Refining a minibinder against a PIN family toxin

The target was a putative PIN family toxin component of a toxin-antitoxin system from Candidatus Beckwithbacteria.

Target sequence: MTKRLPRLVLDTNVYISAFLFGGNADKCLDLAREGEINLIISSEILLELAEKLSGKFFWTEKDIVKVIRRIGDLATMVQPKQKLECALAGKADYLVTGDKKHLLVLKSFQGIKIINPAELLAISS

Starting minibinder: MSKEETIKATEEFLYYQGALARNVARGGEAAEFVDPDVKELAEFKELLKKVKAGEEDVSALLSFPAKSDNHKKFISELKAAQ

Modelled complex:
């Protein structure tokens, strides 16, 4: 039996939450590190992440470069400009986000399931 | 930049750096990348309390002798916003 790994796009704020607070967001990254999921990312998500870590959270450029390199090694890169477009271009099974107002209320979009970190971990158990 | 805005920016800095420090202490993901100076953050937090109480001038936040690079970056950006 050959089963394709789930393909996930994590919203920028999921990365921020993982780094600042840990919790379920951090556990989502552990799944990628452990080979349980295939993480999809775009340069636009990486740039937004870098900008927030630098401007909002005052991380130094040295520390941000380490993060970008580690995520770049871990994830598959695609080119779209928005989270939903990134998930579509990466053929993602899930978009993982904390955005209750705009994204989570959709529940799904064009075959992509839109869930939060806790929901992802419940599926993976 | 007003006194109130400076205090608010400092509160936000301390809130997020405190969260980061607690996550690193638990061995969270960020521990591989950063090592927050918990003692320095605590000293800065105490200084902010004195500023809010009127016991220190707000300018004391700008002259805090920060050693860590992220803290220096924050103070530098506060100074630039004046």

Every structure and outcome here came from computational prediction, and none was measured at the bench.

The first design made the replacement Y16Q in binder helix 1. On this prediction, it would bind far more weakly than its parent, the starting sequence. The tyrosine had rested against target L20, F21, K56 and F57, and with glutamine the binder could not be placed reliably. A smaller, polar side chain probably suited that largely hydrophobic patch poorly. Y16 was kept.

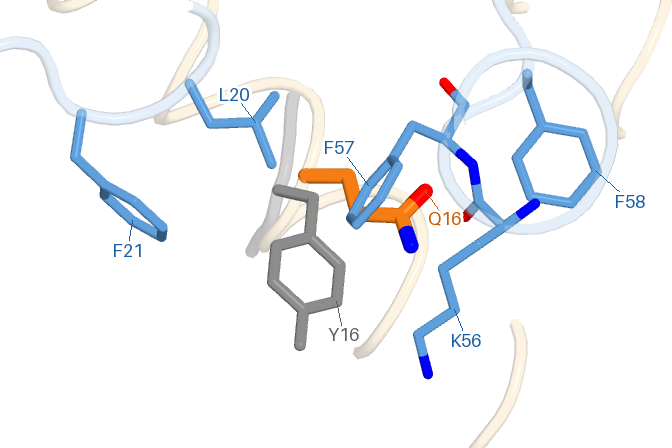
Y16Q overlaid on the parent's pose, with the old side chain gray, the new one orange, and target L20, F21, K56, F57 and F58 blue. Here and below, any dashes link polar atoms that lie close in one sampled model; the text counts only contacts that most of the models share.

For the design combining R22K in helix 1 with N70Q in helix 5, predicted affinity rose. Neither residue at binder position 22 held a lasting contact. N70 had only grazed target F58 and T60, whereas the longer glutamine lay against F58 and W59. Binder D69 also met target T60, while binder Q17 lost a hydrogen bond. Glutamine's reach was a plausible explanation, though neither replacement was tested alone. This design became the parent.

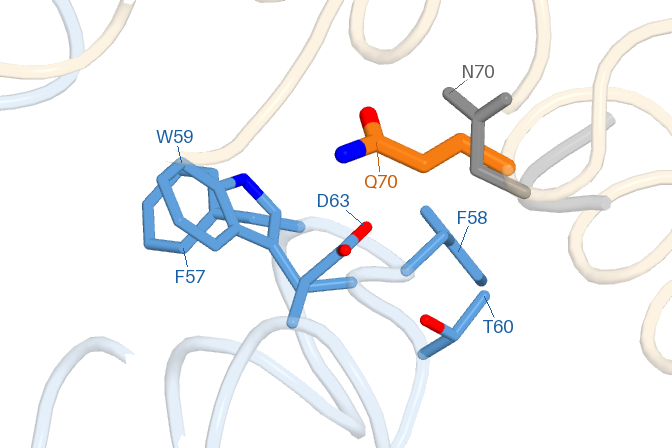
N70Q beside target F58, W59 and T60.

With K73R and E77A, both in helix 5, affinity was expected to stay about the same. Binder K73 had hydrogen-bonded to target S54 and the W59 backbone while leaning on F58. Arginine bonded to S54 and the backbones of F58 and W59, and spread across F58, W59 and T60. Alanine, meanwhile, gave up most of E77's contact with target F58. Gain and loss may have cancelled, and the parent stayed.

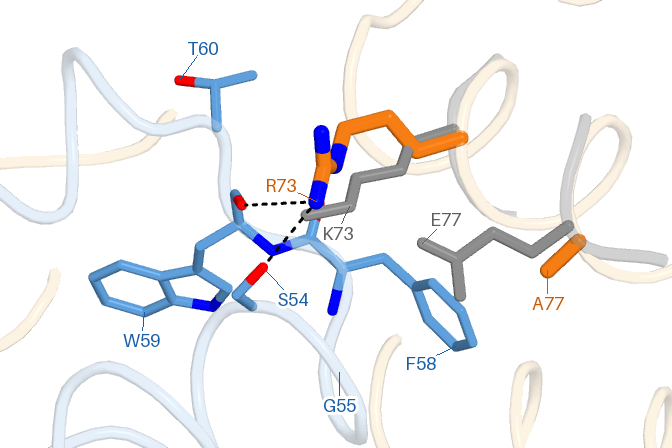
K73R and E77A with target S54, F58, W59 and T60.

In the design carrying Y16L and D69E, modelled binding was weaker than in the parent. Leucine touched target L20, K56 and F57 but missed F21, which binder Y15, A19 and N23 also lost. In helix 5, glutamate met target T60 as aspartate had. The retreat from F21 seemed the likelier cause, although the pairing left that open. Both replacements were dropped.

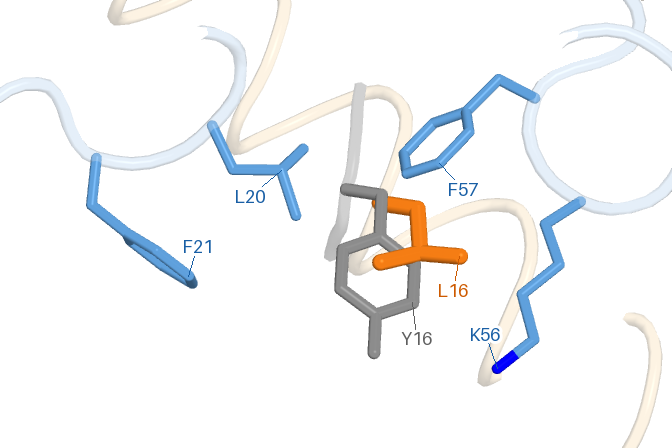
Y16L among target L20, F21, K56 and F57.

Next came A19G in helix 1 and E32D in helix 2, which together were predicted to weaken binding. Alanine's methyl group had sat against target F21, which glycine hardly reached, and binder L20 lost touch with target W59. Aspartate preserved the salt bridge to target R70. Lost packing or glycine's tendency to loosen helices could explain the result, but E32D could not be cleared. Neither was kept.

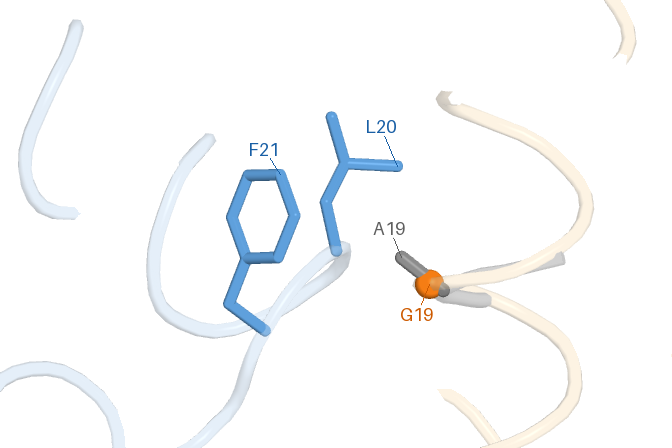
A19G next to target L20 and F21.

For the Y16F and K73R design, computed affinity fell relative to the parent. Phenylalanine retained tyrosine's contacts with target L20, F21 and F57 and added K56, while arginine hydrogen-bonded to target S54 and the backbones of F58 and W59. The tyrosine hydroxyl and lysine's bond to the S54 backbone were gone, but the contacts identified no clear cause. The parent was unchanged.

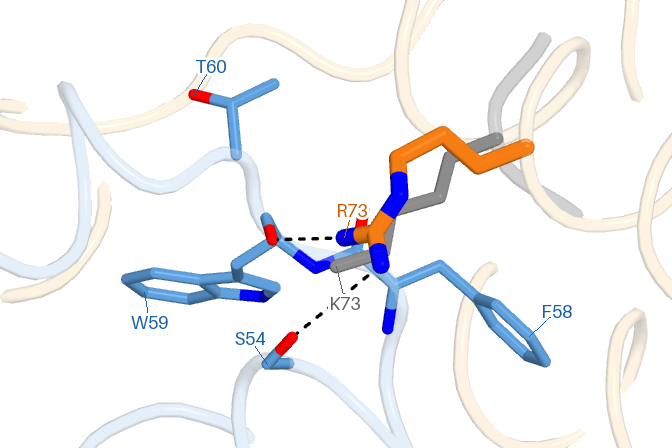
K73R alongside target S54, F58, W59 and T60.

With S68A, in the loop before helix 5, affinity was expected to increase. Neither serine nor alanine engaged the target consistently. Elsewhere, binder E32 settled against target R70, its salt bridge partner, and binder D69 left target T60. These small shifts did not explain the gain, which might have come indirectly through the loop's shape. S68A joined the parent.

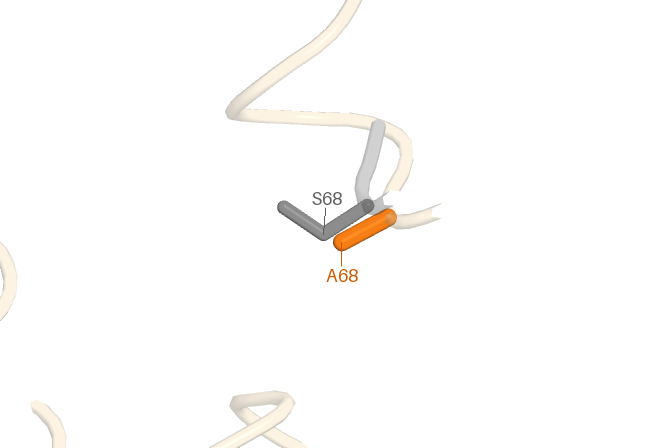
S68A, with no target residue near enough to show.

In the Y16R design, the predicted association was weaker than in the parent. Arginine still lay against target L20 and F57 and hydrogen-bonded to the K56 backbone, but it lost F21 and brought a positive charge close to that lysine. The backbone hydrogen bond between binder L20 and target L20 also disappeared. Repulsion and poorer packing probably outweighed the new bond, and tyrosine stayed.

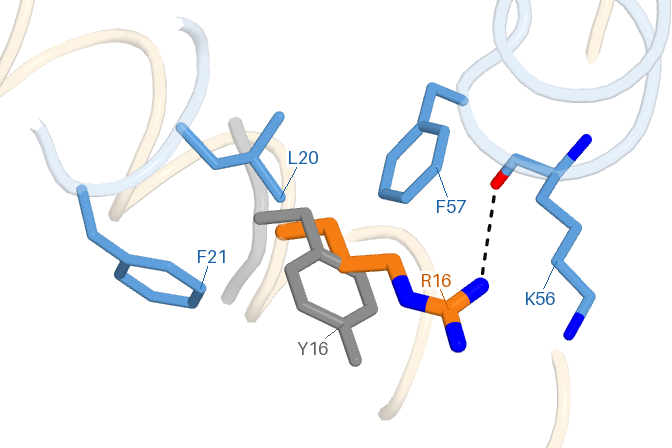
Y16R amid target L20, F21, K56 and F57.

According to the next prediction, E29F in helix 2 would make binding stronger. Glutamate had touched target F19 and formed a salt bridge with R33, but sat near the target's acidic D26 and D30. Phenylalanine kept a backbone hydrogen bond to D26 and nestled among target F19, L29, R33 and R70. Removing repulsion and covering more surface apparently repaid the lost salt bridge. This became the new parent.

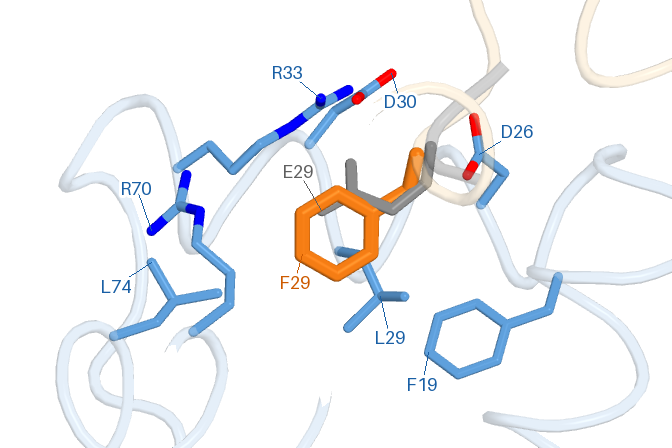
E29F with target F19, D26, L29, D30, R33 and R70.

For the design pairing Y15I in helix 1 with E32K, predicted affinity dropped. Binder Y15 had leaned on target F21, and E32 had formed salt bridges with target R33 and R70. Neither new residue held on to the target, and binder F33 lost target F19 and W59. Lysine was presumably unwelcome beside the arginines, though either replacement could have done the damage. Both were discarded.

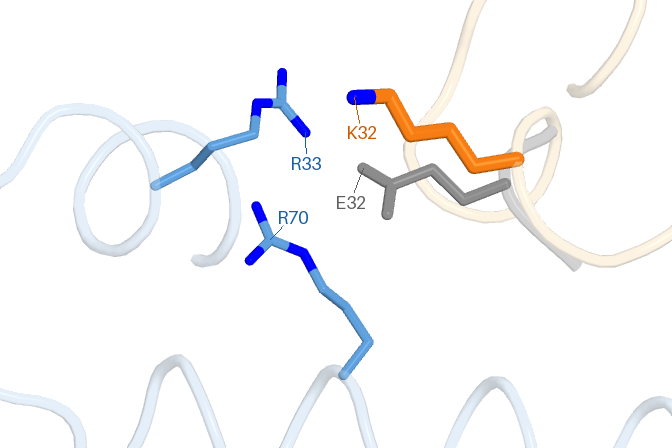
E32K with target R33 and R70.

With A19I, affinity was expected to decrease. Isoleucine touched target F21 as alanine had, but binder Y15 and Y16 both lost that ring, and the backbone bond between the two L20 residues broke. The branched side chain probably crowded its neighbours. Taken with the earlier glycine design, this suggested a space about the size of a methyl group. Alanine remained.

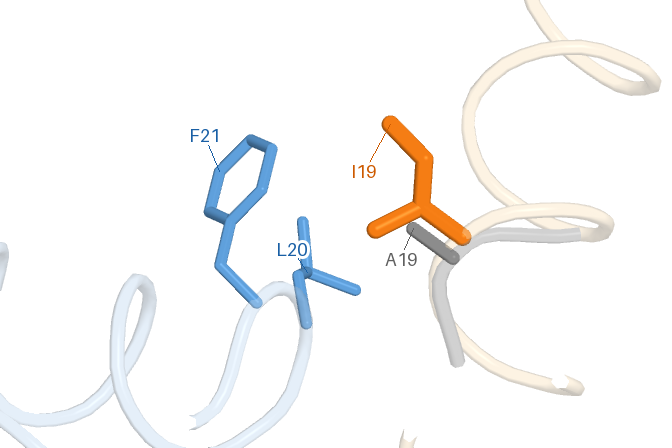
A19I beside target L20 and F21.

In the E12K design, modelled binding was about as strong as in the parent. This helix 1 glutamate had only brushed target K56, and lysine found no regular partner. Binder F29 picked up target I71 without evident benefit. Tolerance of a charge reversal suggested that position 12 contributed little, and the replacement was not adopted.

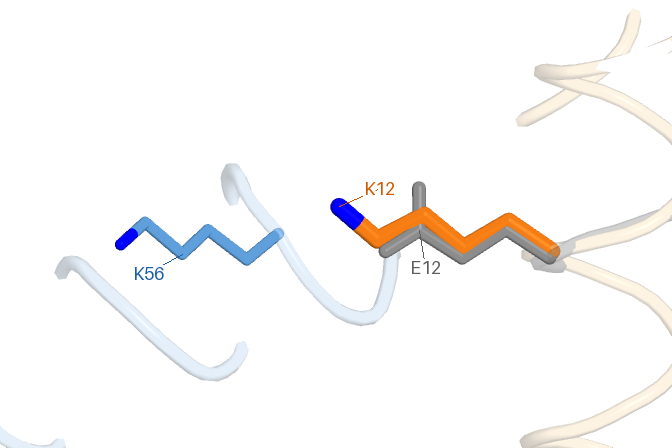
E12K with target K56.

Taken together, E12D and F13L in helix 1 were predicted to make no real difference to binding. Aspartate stayed clear of the target, while leucine took over phenylalanine's contact with target F58. Binder Q70 gained a hydrogen bond to the target's F57 backbone, and binder F29 reached target I71. A nonaromatic hydrophobic residue seemed adequate at position 13, at least in this pairing. The parent stood.

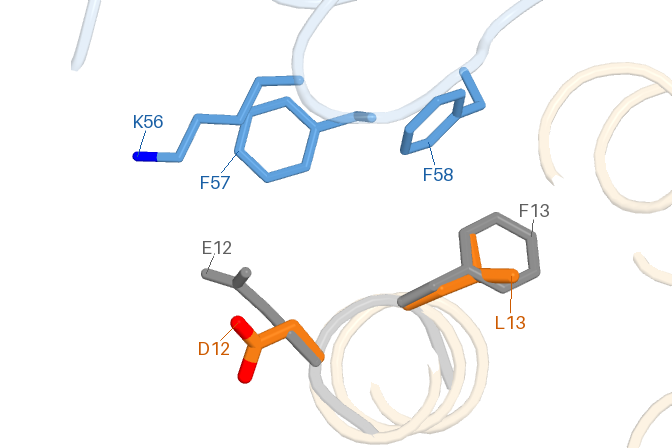
F13L and E12D with target K56, F57 and F58.

For the N23I design, computed affinity fell sharply. From helix 1, asparagine had hydrogen-bonded to the backbones of target A18 and F19, which isoleucine's side chain cannot do. It rested on target F19 and L20 instead, and binder L20 and R26 also lost their bonds to the target backbone. The amide appeared to anchor a network that hydrophobic contact could not replace, so N23 stayed.

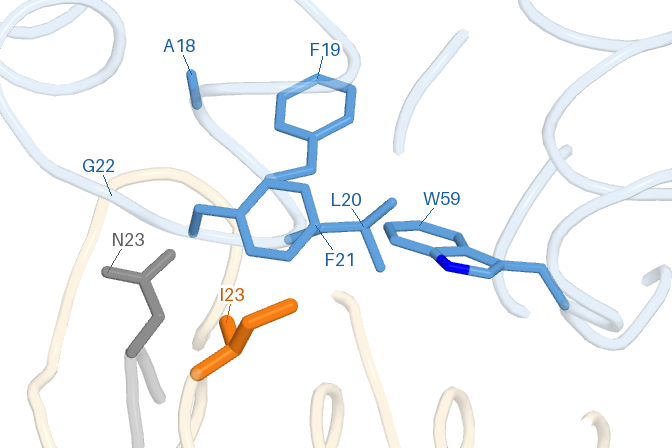
N23I by target A18, F19, L20 and F21.

With G28F, in the loop leading into helix 2, affinity was expected to decrease steeply. Glycine had made only glancing contact with target D26, yet the phenylalanine design yielded no trustworthy bound arrangement. The loop may have needed glycine's small size or its access to unusual backbone angles. The replacement was rejected.

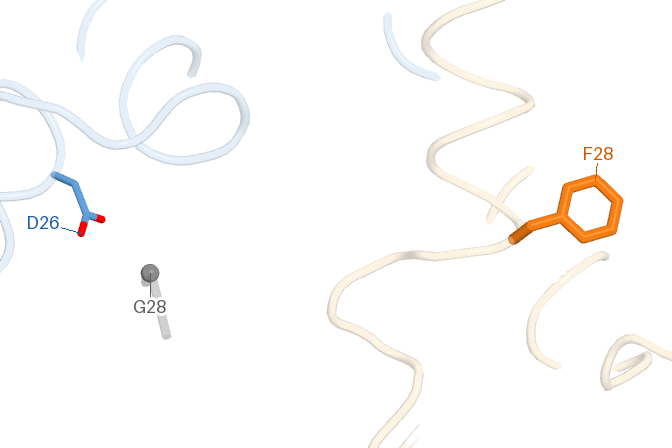
G28F superimposed on the parent's pose, with target D26.

In the design with E12D alone, predicted binding roughly matched the parent's. Shortening the side chain removed only a marginal contact with target K56, again suggesting that this position lay outside the working interface. Glutamate was retained.

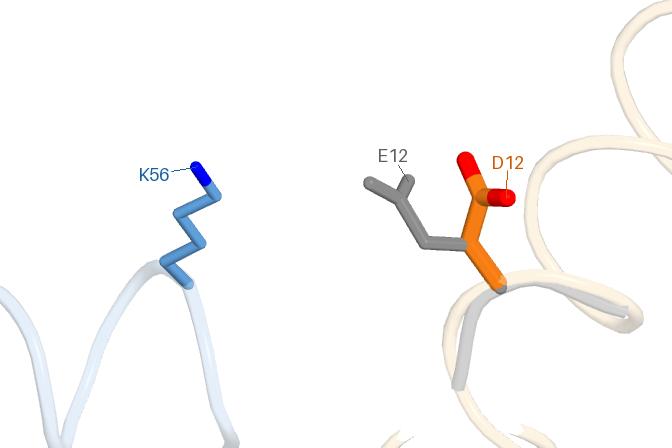
E12D with target K56.

As modelled, G28N would make binding much weaker. Where glycine had skimmed target D26, asparagine left the binder without a dependable placement. Since a modest polar residue had now fared as poorly as a large aromatic one, the likely problem was having a side chain there at all. Glycine stayed.

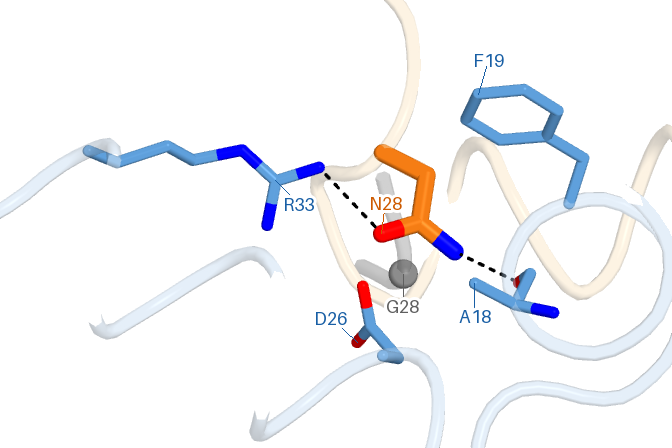
G28N with target A18, F19, D26 and R33.

For the Y16W design, predicted affinity declined. Tryptophan met the same target residues as tyrosine, namely L20, F21 and F57, so the contacts did not account for the loss. The site perhaps favored tyrosine's particular shape over aromatic bulk in general. The parent was kept.

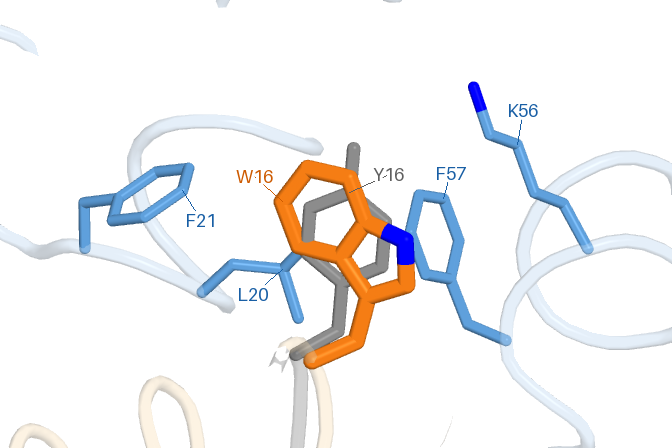
Y16W among target L20, F21, K56 and F57.

With F74Q in helix 5, affinity was expected to fall a long way. Glutamine still touched target F58, as phenylalanine had, and added a hydrogen bond to the target's S54 backbone. In helix 1, however, binder Y16 lost target L20, binder N23 lost target F21, and the bond between the L20 backbones vanished. The ring may have helped seat the whole binder, and it was retained.

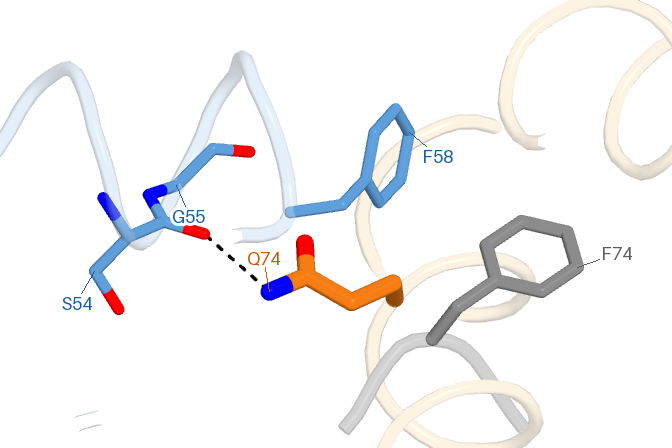
F74Q with target S54, G55 and F58, the parent overlaid on the new pose.

The best design overall carried R22K, E29F, S68A and N70Q. It was predicted to bind far better than the start, with a confidently modelled interface.

Final sequence: MSKEETIKATEEFLYYQGALAKNVARGGFAAEFVDPDVKELAEFKELLKKVKAGEEDVSALLSFPAKADQHKKFISELKAAQ

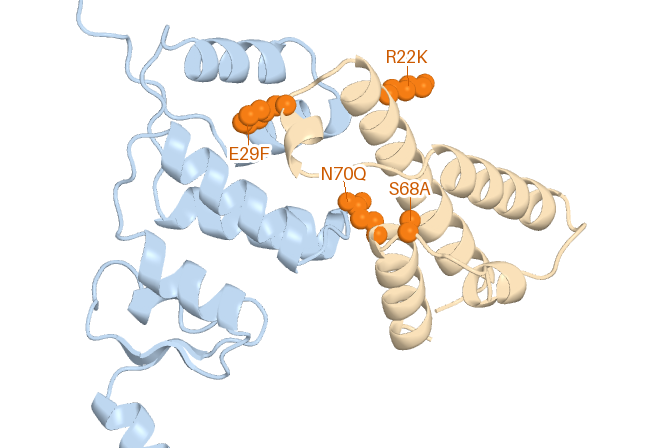
The final complex, with the target pale blue, the binder pale orange and side chains that differ from the start as orange spheres.

The predictions favored a close fit between helix 1 and the target stretch from A18 to F21. On the binder, that meant tyrosine at 16, a small alanine at 19 and asparagine at 23, supported by Y15 against target F21 and by hydrogen bonds from L20 and R26 to the target backbone. In helix 2, they favored phenylalanine over glutamate at 29, alongside F33 and probably an acidic residue at 32 facing target R33 and R70. Around target F58 and W59, the preferred binder kept the aromatic F74, accompanied by a hydrophobic residue at 13, Q70 and a basic hydrogen bond donor at 73. Alanine was preferred to serine at 68, while position 12 accepted either charge.

The changes to avoid, on these predictions, were adding a side chain at G28, crowding position 19, exchanging the N23 amide for a hydrocarbon, trading the rings at 16 or 74 for polar groups, and placing like charges beside the target's own.